# An antibody Fv against a YggL family protein

The target is a YggL family protein from an unclassified Caballeronia.

Target sequence: MAKNYNRRQRKKLHLGEFQELVFRARAQLVQALDAEQIDILIDTFLEECVEANGMLVCGGINEDGLAFCVQSERLRGSATDSQREIMRQWLEGRPEFIDIEISALMDGWYGYPDD

Starting Fv, numbered sequentially along each chain (H: heavy, L: light; target residues have no prefix): VH: QVQLQQSDAELVKPGASVKISCKASGYTFTNLNLHWAKQKPEQGLEWIGYIYPGSGKTKYNEKFKGKATLTADKSSSTAYMQLNSLTSEDSAVYFCKRNDPKHWGQGTTLTVSS VL: DIQMTQSPASLSVSVGETVTITCRASENIRNMLAWYQQKQGKSPQLLVYAASRLADGVPSRFSGSGSGTQYSLKINSLQSEDFGSYYCQHYLLDLLTFGGGTRLEIK

A model of the two together, with the target as the first chain:
């Protein structure tokens, strides 16, 4: 994205080749789980879905469901459509979740324009 | 279009070992647990254990520890169950199934005959 | 491990009757329960999951209910194709246990 900014400016402003893409993941629980069961589910999610596939997440799981913002674990990296599909398939394969929603990739610093 | 295709029926002698395969397609093999179950003729289903192909992590029903060994080959998207020291009590149909309740393999009949 | 007790073990009934099969879990399984139909020589076919959700393509004469430790499968107006074996199964947090099964036979 070479506009009126030089490379140094683009890097500091997170523009062009320095864009960092993220996505959101949401799901509902079939039924509320107790705190110990939630801890097991979170640990399993982090190990099998997130860490194994080069993701970092911010968010949580509570009695109503799961909500995370997902980014690449690589410094200045972008999340990918492959990671979106991995997340979707992992959640869809877990019987604890329903109503799974995976967003499109979006700019993690600025969001997307309204076009 | 998820499919779990199991290997053909086996006829083996007591004391031998056998390796049953379950080839997965239509999903990311490394993302989900794959379970195995046993069904003796005219009897119910017993859970044997699972493997998580992403890491090779396994969990077994205590009854089947030492009898069954679960492995997975990521490159061929194939899970395996090895049964050792076969006896007539091991004659059964063996199923693989995905972690979700819907997707089952077609079953592999094992006959242990002297 | 969670034990599943399924009853009755067998049932002899006529076409058109209503049948109820039950499963009791030794612990709360949080509605993580499936019901299967199995025809002789075939793999189990999913009828109900999450205790009460009907799987795609399953006739509405089948229904599941229950919560906690007590669950039921009901078949209204039994059809000739409904004879066979039925199993409940819990699947809470990657652990699976099957009920003992129910053979549904023509009277």
């Amino acid at each position: 994205m070479a506009k009126n900014y030089n490379r140094r400016q683009r890097k500091k402003l997170h523009l062009g080749e320095f864009q960092e893409l993220v996505f959101r993941a949401r799901a509902q629980l079939v039924q509320a789980l107790d705190a110990e069961q939630i801890d097991i589910l979170i640990d399993t999610f982090l190990e099998e879905c997130v860490e194994a596939n080069g993701m970092l997440v911010c968010g949580g799981i509570n009695e109503d469901g799961l909500a995370f913002c997902v980014q690449s674990e690589r410094l200045r990296g972008s999340a990918t459509d492959s990671q979106r599909e991995i997340m979707r398939q992992w959640l869809e394969g877990r019987p604890e979740f329903i109503d799974i929603e995976i967003s499109a990739l979006m700019d993690g610093w600025y969001g997307y324009p309204d076009d | 279009q998820v499919q779990l295709q199991q290997s053909d029926a086996e006829l083996v002698k007591p004391g031998a070992s056998v390796k049953i395969s379950c080839k997965a397609s239509g999903y990311t093999f490394t993302n989900l647990n794959l379970h195995w179950a046993k069904q003796k003729p005219e009897q119910g289903l017993e859970w044997i254990g699972y493997i998580y192909p992403g890491s090779g992590k396994t969990k077994y029903n205590e009854k089947f520890k030492g009898k069954a060994t679960l492995t997975a080959d990521k490159s061929s998207s194939t899970a395996y169950m090895q049964l050792n020291s076969l006896t007539s009590e091991d004659s059964a149909v063996y199923f693989c199934k995905r972690n979700d309740p819907k997707h089952w393999g077609q079953g592999t009949t094992l006959t242990v005959s002297s | 491990d969670i034990q599943m007790t399924q009853s009755p073990a067998s049932l002899s009934v006529s076409v058109g009757e209503t049948v109820t099969i039950t499963c009791r879990a030794s612990e709360n399984i949080r509605n993580m329960l499936a019901w299967y139909q199995q025809k002789q020589g075939k793999s189990p076919q999913l009828l109900v999951y999450a205790a009460s959700r009907l799987a795609d393509g399953v006739p509405s004469r089948f229904s599941g209910s229950g919560s906690g430790t007590q669950y039921s499968l009901k078949i209204n107006s039994l059809q000739s194709e409904d004879f066979g074996s039925y199993y409940c199964q819990h699947y809470l947090l990657d652990l699976l246990t099957f009920g003992g099964g129910t053979r549904l036979e023509i009277k």

The structures and effects described here are computed predictions, unverified by measurement.

## 1. L:L93V

Relative to the starting design, the first incumbent, L:L93V is predicted to bind worse. L:L93, in CDR-L3, rests against the helical target residues Q37 and I40. Valine is shorter and branches closer to the backbone, so it may fail to reach them. The variant has no reliable modelled pose in which to check this, and leucine stays.

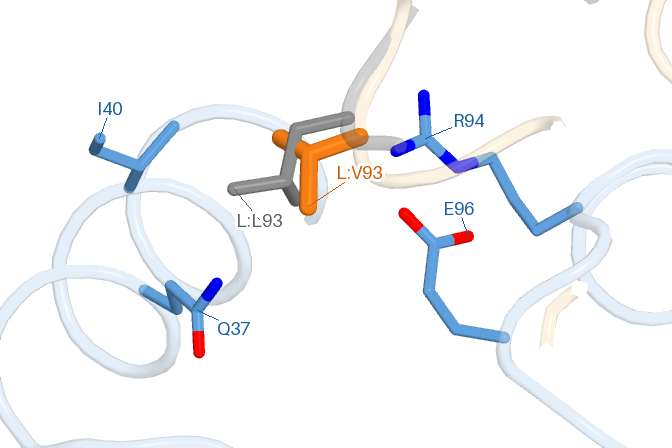
L:L93V near target Q37, I40, R94 and E96, with the old side chain gray, the new one orange and target residues blue. Here and below, any dashes link polar atoms that lie close in one sampled model; the text counts only contacts that most of the models share.

## 2. L:D94H

If the binder is given L:D94H, it is expected to bind the target worse. L:D94, also in CDR-L3, forms a salt bridge with R94 in a target loop, while lying near the like charge of E96. Histidine's placement is uncertain, but giving up the negative charge plausibly costs more at R94 than it relieves at E96. Aspartate is kept.

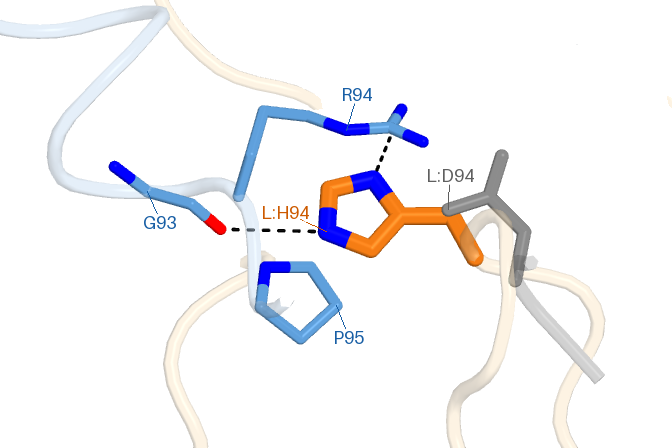
L:D94H with target G93, R94 and P95.

## 3. L:D94E

With L:D94E, the binder is predicted to hold the target far more loosely, and its pose is unresolved. Glutamate preserves the charge that pairs with R94 but adds a methylene group. Since both replacements fail, the site seems to need a carboxylate at aspartate's particular reach. The incumbent stands.

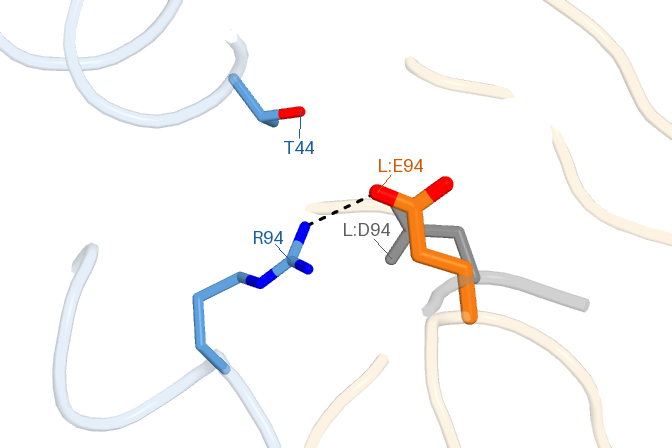
L:D94E with target T44 and R94.

## 4. H:T28I

For H:T28I, the predicted outcome is a gain of affinity. Threonine at this CDR-H1 position hydrogen-bonds to Q89 through both its side chain and its backbone. Isoleucine keeps the backbone bond and trades the hydroxyl for a larger nonpolar surface, which lies along E85, I86 and Q89 on a target helix.

The added packing appears to outweigh the lost bond. Even polar residues such as glutamate and glutamine have aliphatic stems that a hydrophobic partner can cover. This variant becomes the incumbent.

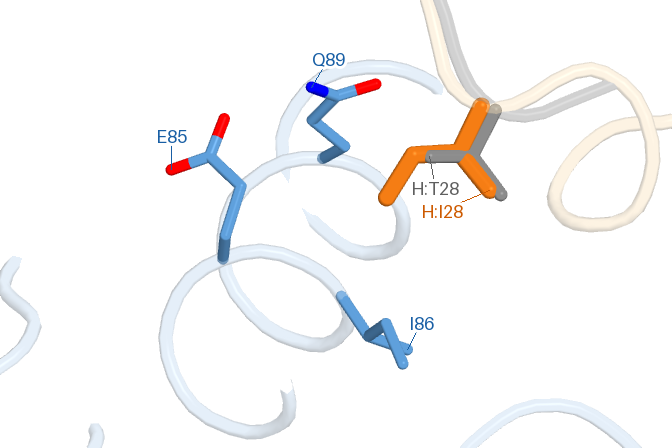
H:T28I with target E85, I86 and Q89.

## 5. H:Y27R

In the event of H:Y27R, computed affinity falls steeply. H:Y27 only grazes Q89, and the arginine variant cannot be placed with confidence, so the contacts do not explain the loss. An aromatic residue here often supports the fold of CDR-H1, a job that a flexible, charged side chain may do poorly. Tyrosine stays.

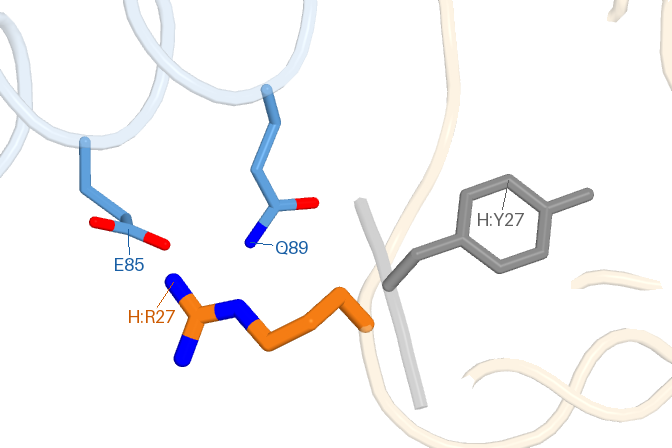
H:Y27R laid onto the earlier design's pose, with target E85 and Q89.

## 6. H:Y27N

H:Y27N is judged strongly unfavorable for predicted binding. The light touch on Q89 again gives way to an uncertain pose. A small neutral residue fails as a long charged one does, which suggests that the missing ring is the common problem, perhaps because it positions H:I28 next door. The change is discarded.

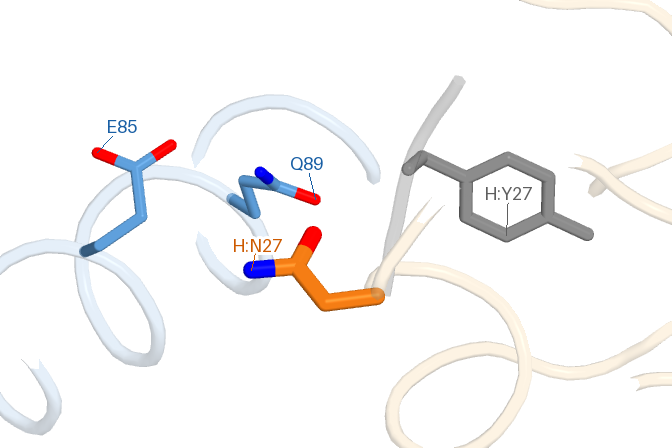
H:Y27N laid onto the earlier design's pose, with target E85 and Q89.

## 7. L:L93F

Relative to the incumbent, L:L93F is predicted to bind far worse. In the current complex, L:L93 nestles against L41 as well as Q37 and I40. The phenylalanine variant finds no dependable arrangement, possibly because a broad, rigid ring does not fit there. With valine also failing, hydrophobicity alone seems insufficient, and leucine remains.

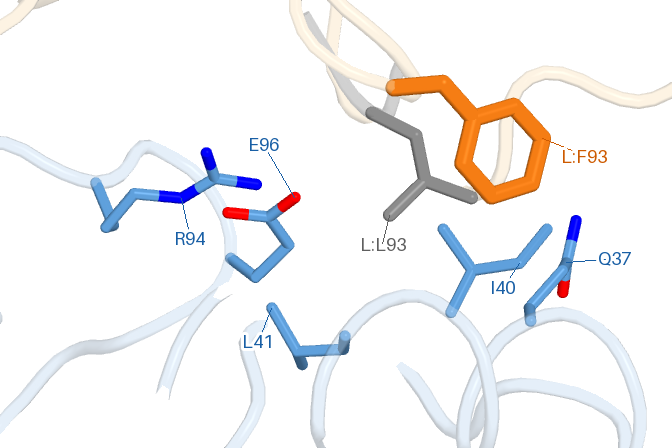
L:L93F with target Q37, I40, L41, R94 and E96.

## 8. H:I28Q

Given H:I28Q, the binder is expected to bind less well. Glutamine replaces the compact hydrocarbon covering E85, I86 and Q89 with a flexible chain ending in an amide. No trustworthy pose emerges, but the result fits the idea that this helix surface prefers nonpolar packing. Isoleucine is retained.

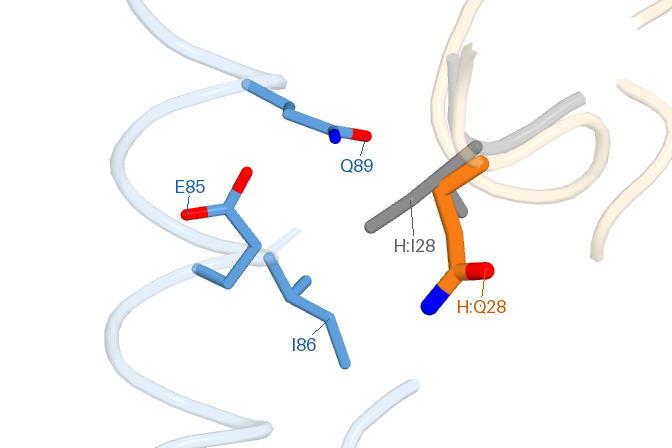
H:I28Q with target E85, I86 and Q89.

## 9. L:L93I

With L:L93I, the modelled binding is looser. Isoleucine leaves leucine's partners Q37, I40 and L41 and lies against E96 instead. L:R30 loses a hydrogen bond to Q37, although H:N99 gains one to the backbone of G93.

The two side chains are isomers, so shape is the likely cause. Leucine's branch, one carbon farther out, seems to suit this site better than the early branch of valine and isoleucine or the ring of phenylalanine. The incumbent is unchanged.

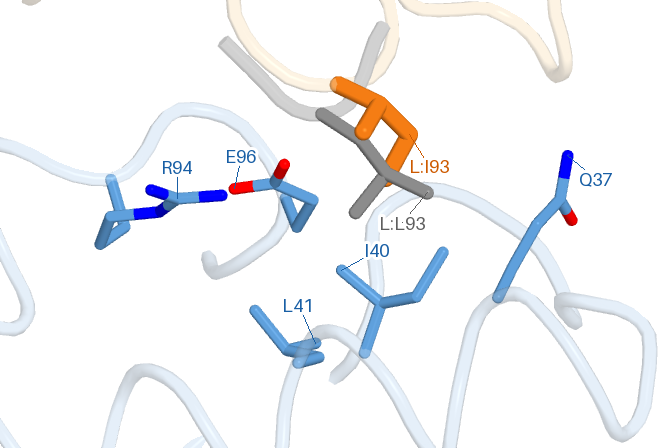
L:L93I with target Q37, I40, L41, R94 and E96.

## 10. H:N31V

The predicted outcome of H:N31V is a large gain of affinity. Asparagine at this CDR-H1 position hydrogen-bonds to the backbone of I86 and leans on W90. Valine gives up that bond and sits against both Q89 and W90. Elsewhere, H:N99 bonds to the backbone of G93 and L:A50 meets V30, while L:L93 loses touch with L41.

A small hydrophobe probably suits the tryptophan surface better than an amide, which is costly to strip of water. The changes in both chains suggest that the whole Fv also settles slightly differently. This is the new incumbent.

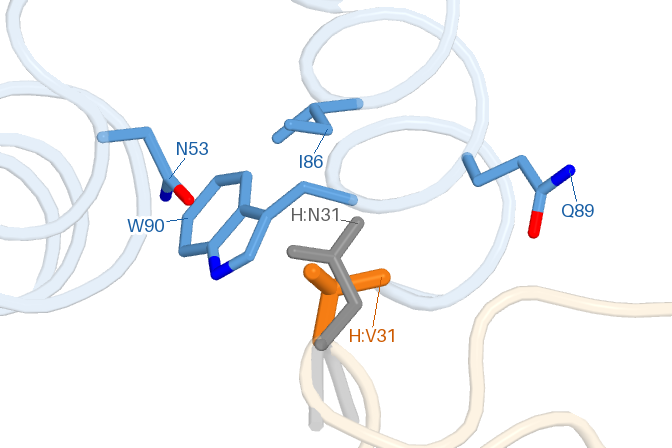
H:N31V with target N53, I86, Q89 and W90.

## 11. H:I28Q alongside H:V31

When H:I28Q is made in this new background, predicted affinity drops sharply. Glutamine keeps the backbone hydrogen bond to Q89 but loses isoleucine's packing along E85, I86 and Q89, and H:V31 comes away from W90. The backbone bond evidently cannot make up for the side chain, and the two hydrophobic positions appear to support each other. Isoleucine stays.

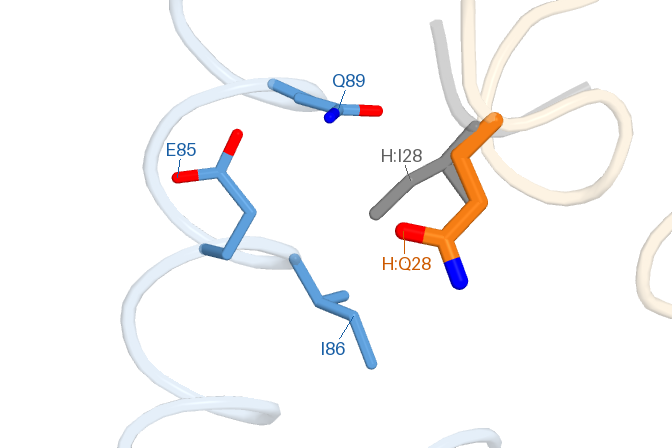
H:I28Q with target E85, I86 and Q89.

## 12. H:L32N

H:L32N is assessed as favorable for predicted binding. Leucine at this CDR-H1 position presses against G93, whereas asparagine only brushes it. Meanwhile H:Y52, in CDR-H2, gains contact with W90.

The benefit therefore seems indirect: a smaller residue opposite the glycine may let the heavy chain close in on the tryptophan. The variant takes over as the incumbent.

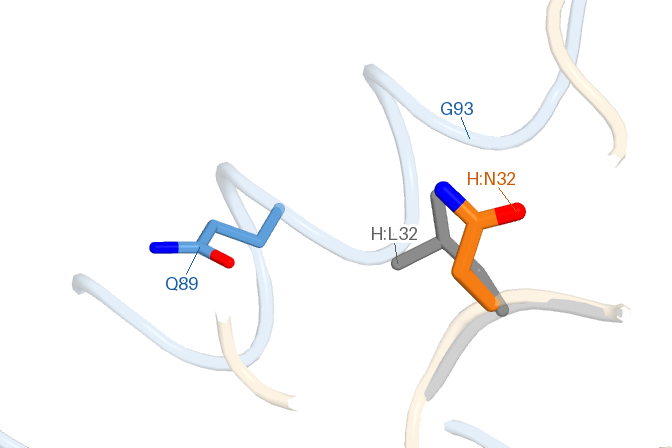
H:L32N with target Q89 and G93.

## 13. H:V31F

Relative to the incumbent, H:V31F is expected to bind much worse. Phenylalanine contacts I86 in place of valine's partners Q89 and W90. H:I28 also loses E85 and I86, and H:Y52 loses W90. The ring is probably too bulky and pushes its neighbors off the helix, so this position appears to need a residue that is small as well as nonpolar. Valine is kept.

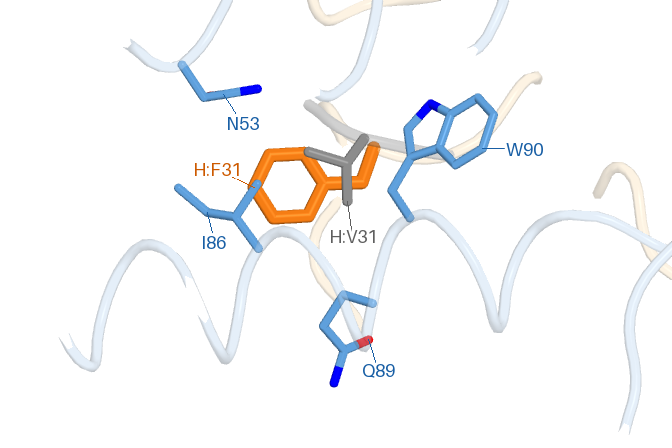
H:V31F with target N53, I86, Q89 and W90.

## 14. H:D100N

If the binder carries H:D100N, it is predicted to bind the target worse. Aspartate and asparagine at this CDR-H3 position both just skim E92 and G93. The losses are in the light chain, where L:A50 leaves V30 and L:L93 loses a backbone hydrogen bond to E96.

Removing a negative charge near E92 might seem helpful, and the local contacts do not explain why this change hurts. A small shift of the Fv is possible. Aspartate remains.

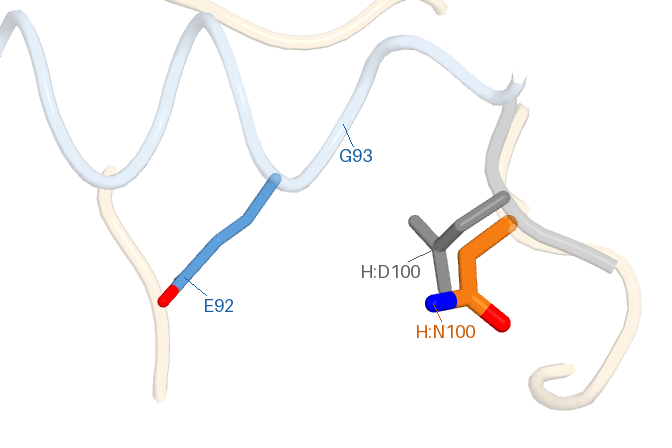
H:D100N with target E92 and G93.

## 15. L:N28I

With L:N28I, predicted binding is about as tight as the incumbent's. L:N28, in CDR-L1, makes only glancing contact with Q31, and isoleucine has no lasting contact with the target. A hydrophobic side chain presumably offers little without a surface to cover. The change is not carried forward.

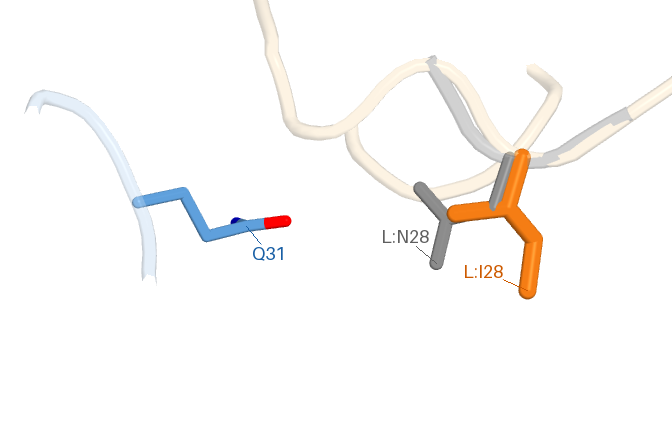
L:N28I with target Q31.

## 16. H:D100T

For H:D100T, the predicted outcome is essentially unchanged affinity. Where aspartate skims E92 and G93, threonine rests against G93 and P95. H:N32 also gains a hydrogen bond to the backbone of Q89, and L:R30 one to Q37.

Why these additions bring no net benefit is unclear. Threonine's tolerance does suggest that the charge is dispensable, so neutralization alone is unlikely to explain the asparagine result. The incumbent is retained.

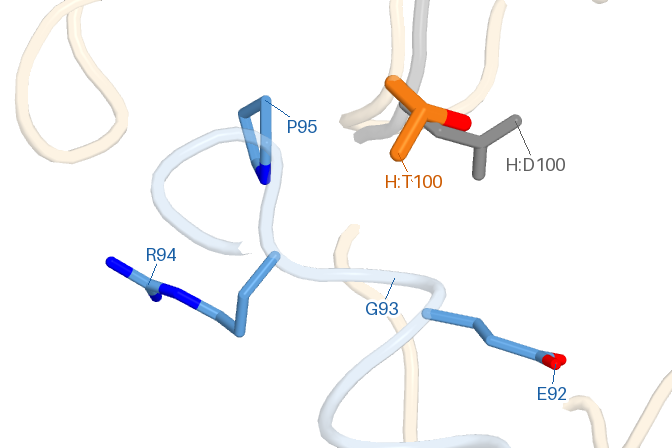
H:D100T with target E92, G93, R94 and P95.

## What the target wants from a binder

The best design is variant 12, which combines H:T28I, H:N31V and H:L32N, all in CDR-H1. It is predicted to bind far better than the starting Fv, with a confidently modelled interface.

Final sequence: VH: QVQLQQSDAELVKPGASVKISCKASGYIFTVNNLHWAKQKPEQGLEWIGYIYPGSGKTKYNEKFKGKATLTADKSSSTAYMQLNSLTSEDSAVYFCKRNDPKHWGQGTTLTVSS VL: DIQMTQSPASLSVSVGETVTITCRASENIRNMLAWYQQKQGKSPQLLVYAASRLADGVPSRFSGSGSGTQYSLKINSLQSEDFGSYYCQHYLLDLLTFGGGTRLEIK

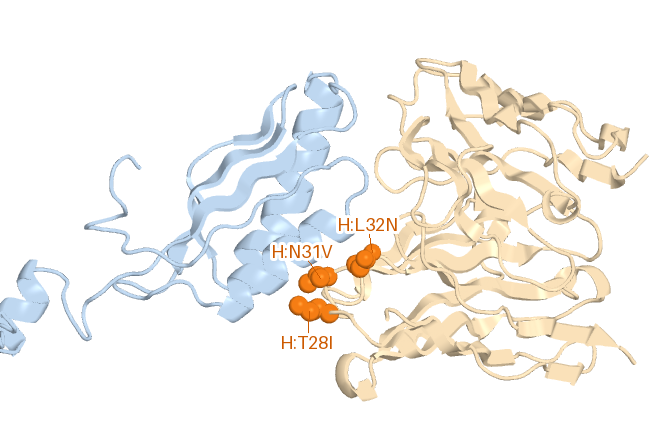
The whole final complex, with the target pale blue, the binder pale orange and side chains that differ from the start as orange spheres.

Along the target helix bearing E85, I86, Q89 and W90, the predictions favor compact hydrophobic side chains, even at the expense of side-chain hydrogen bonds. That means isoleucine at H:28 and valine at H:31, with H:Y52 against E48 and W90. Opposite G93, they favor asparagine over leucine at H:32, while H:N99 bonds to the glycine's backbone.

On the light chain, they favor leucine at L:93, finally against Q37 and E96, and aspartate at L:94 to pair with R94. Other contacts come from positions never varied, so their preferences are untested. L:R30 engages A32, L33 and D34, including a salt bridge, while L:M32, L:A50 and L:Y91 between them cover V30, P95 and E96.

The predictions argue against replacing the tyrosine at H:27 with a nonaromatic polar residue, and against glutamine at H:28, a bulky ring at H:31 or L:93, and asparagine at H:100. Even conservative changes at L:93 and L:94 are disfavored. Throughout, the right length and branching appear to matter as much as the right chemical class.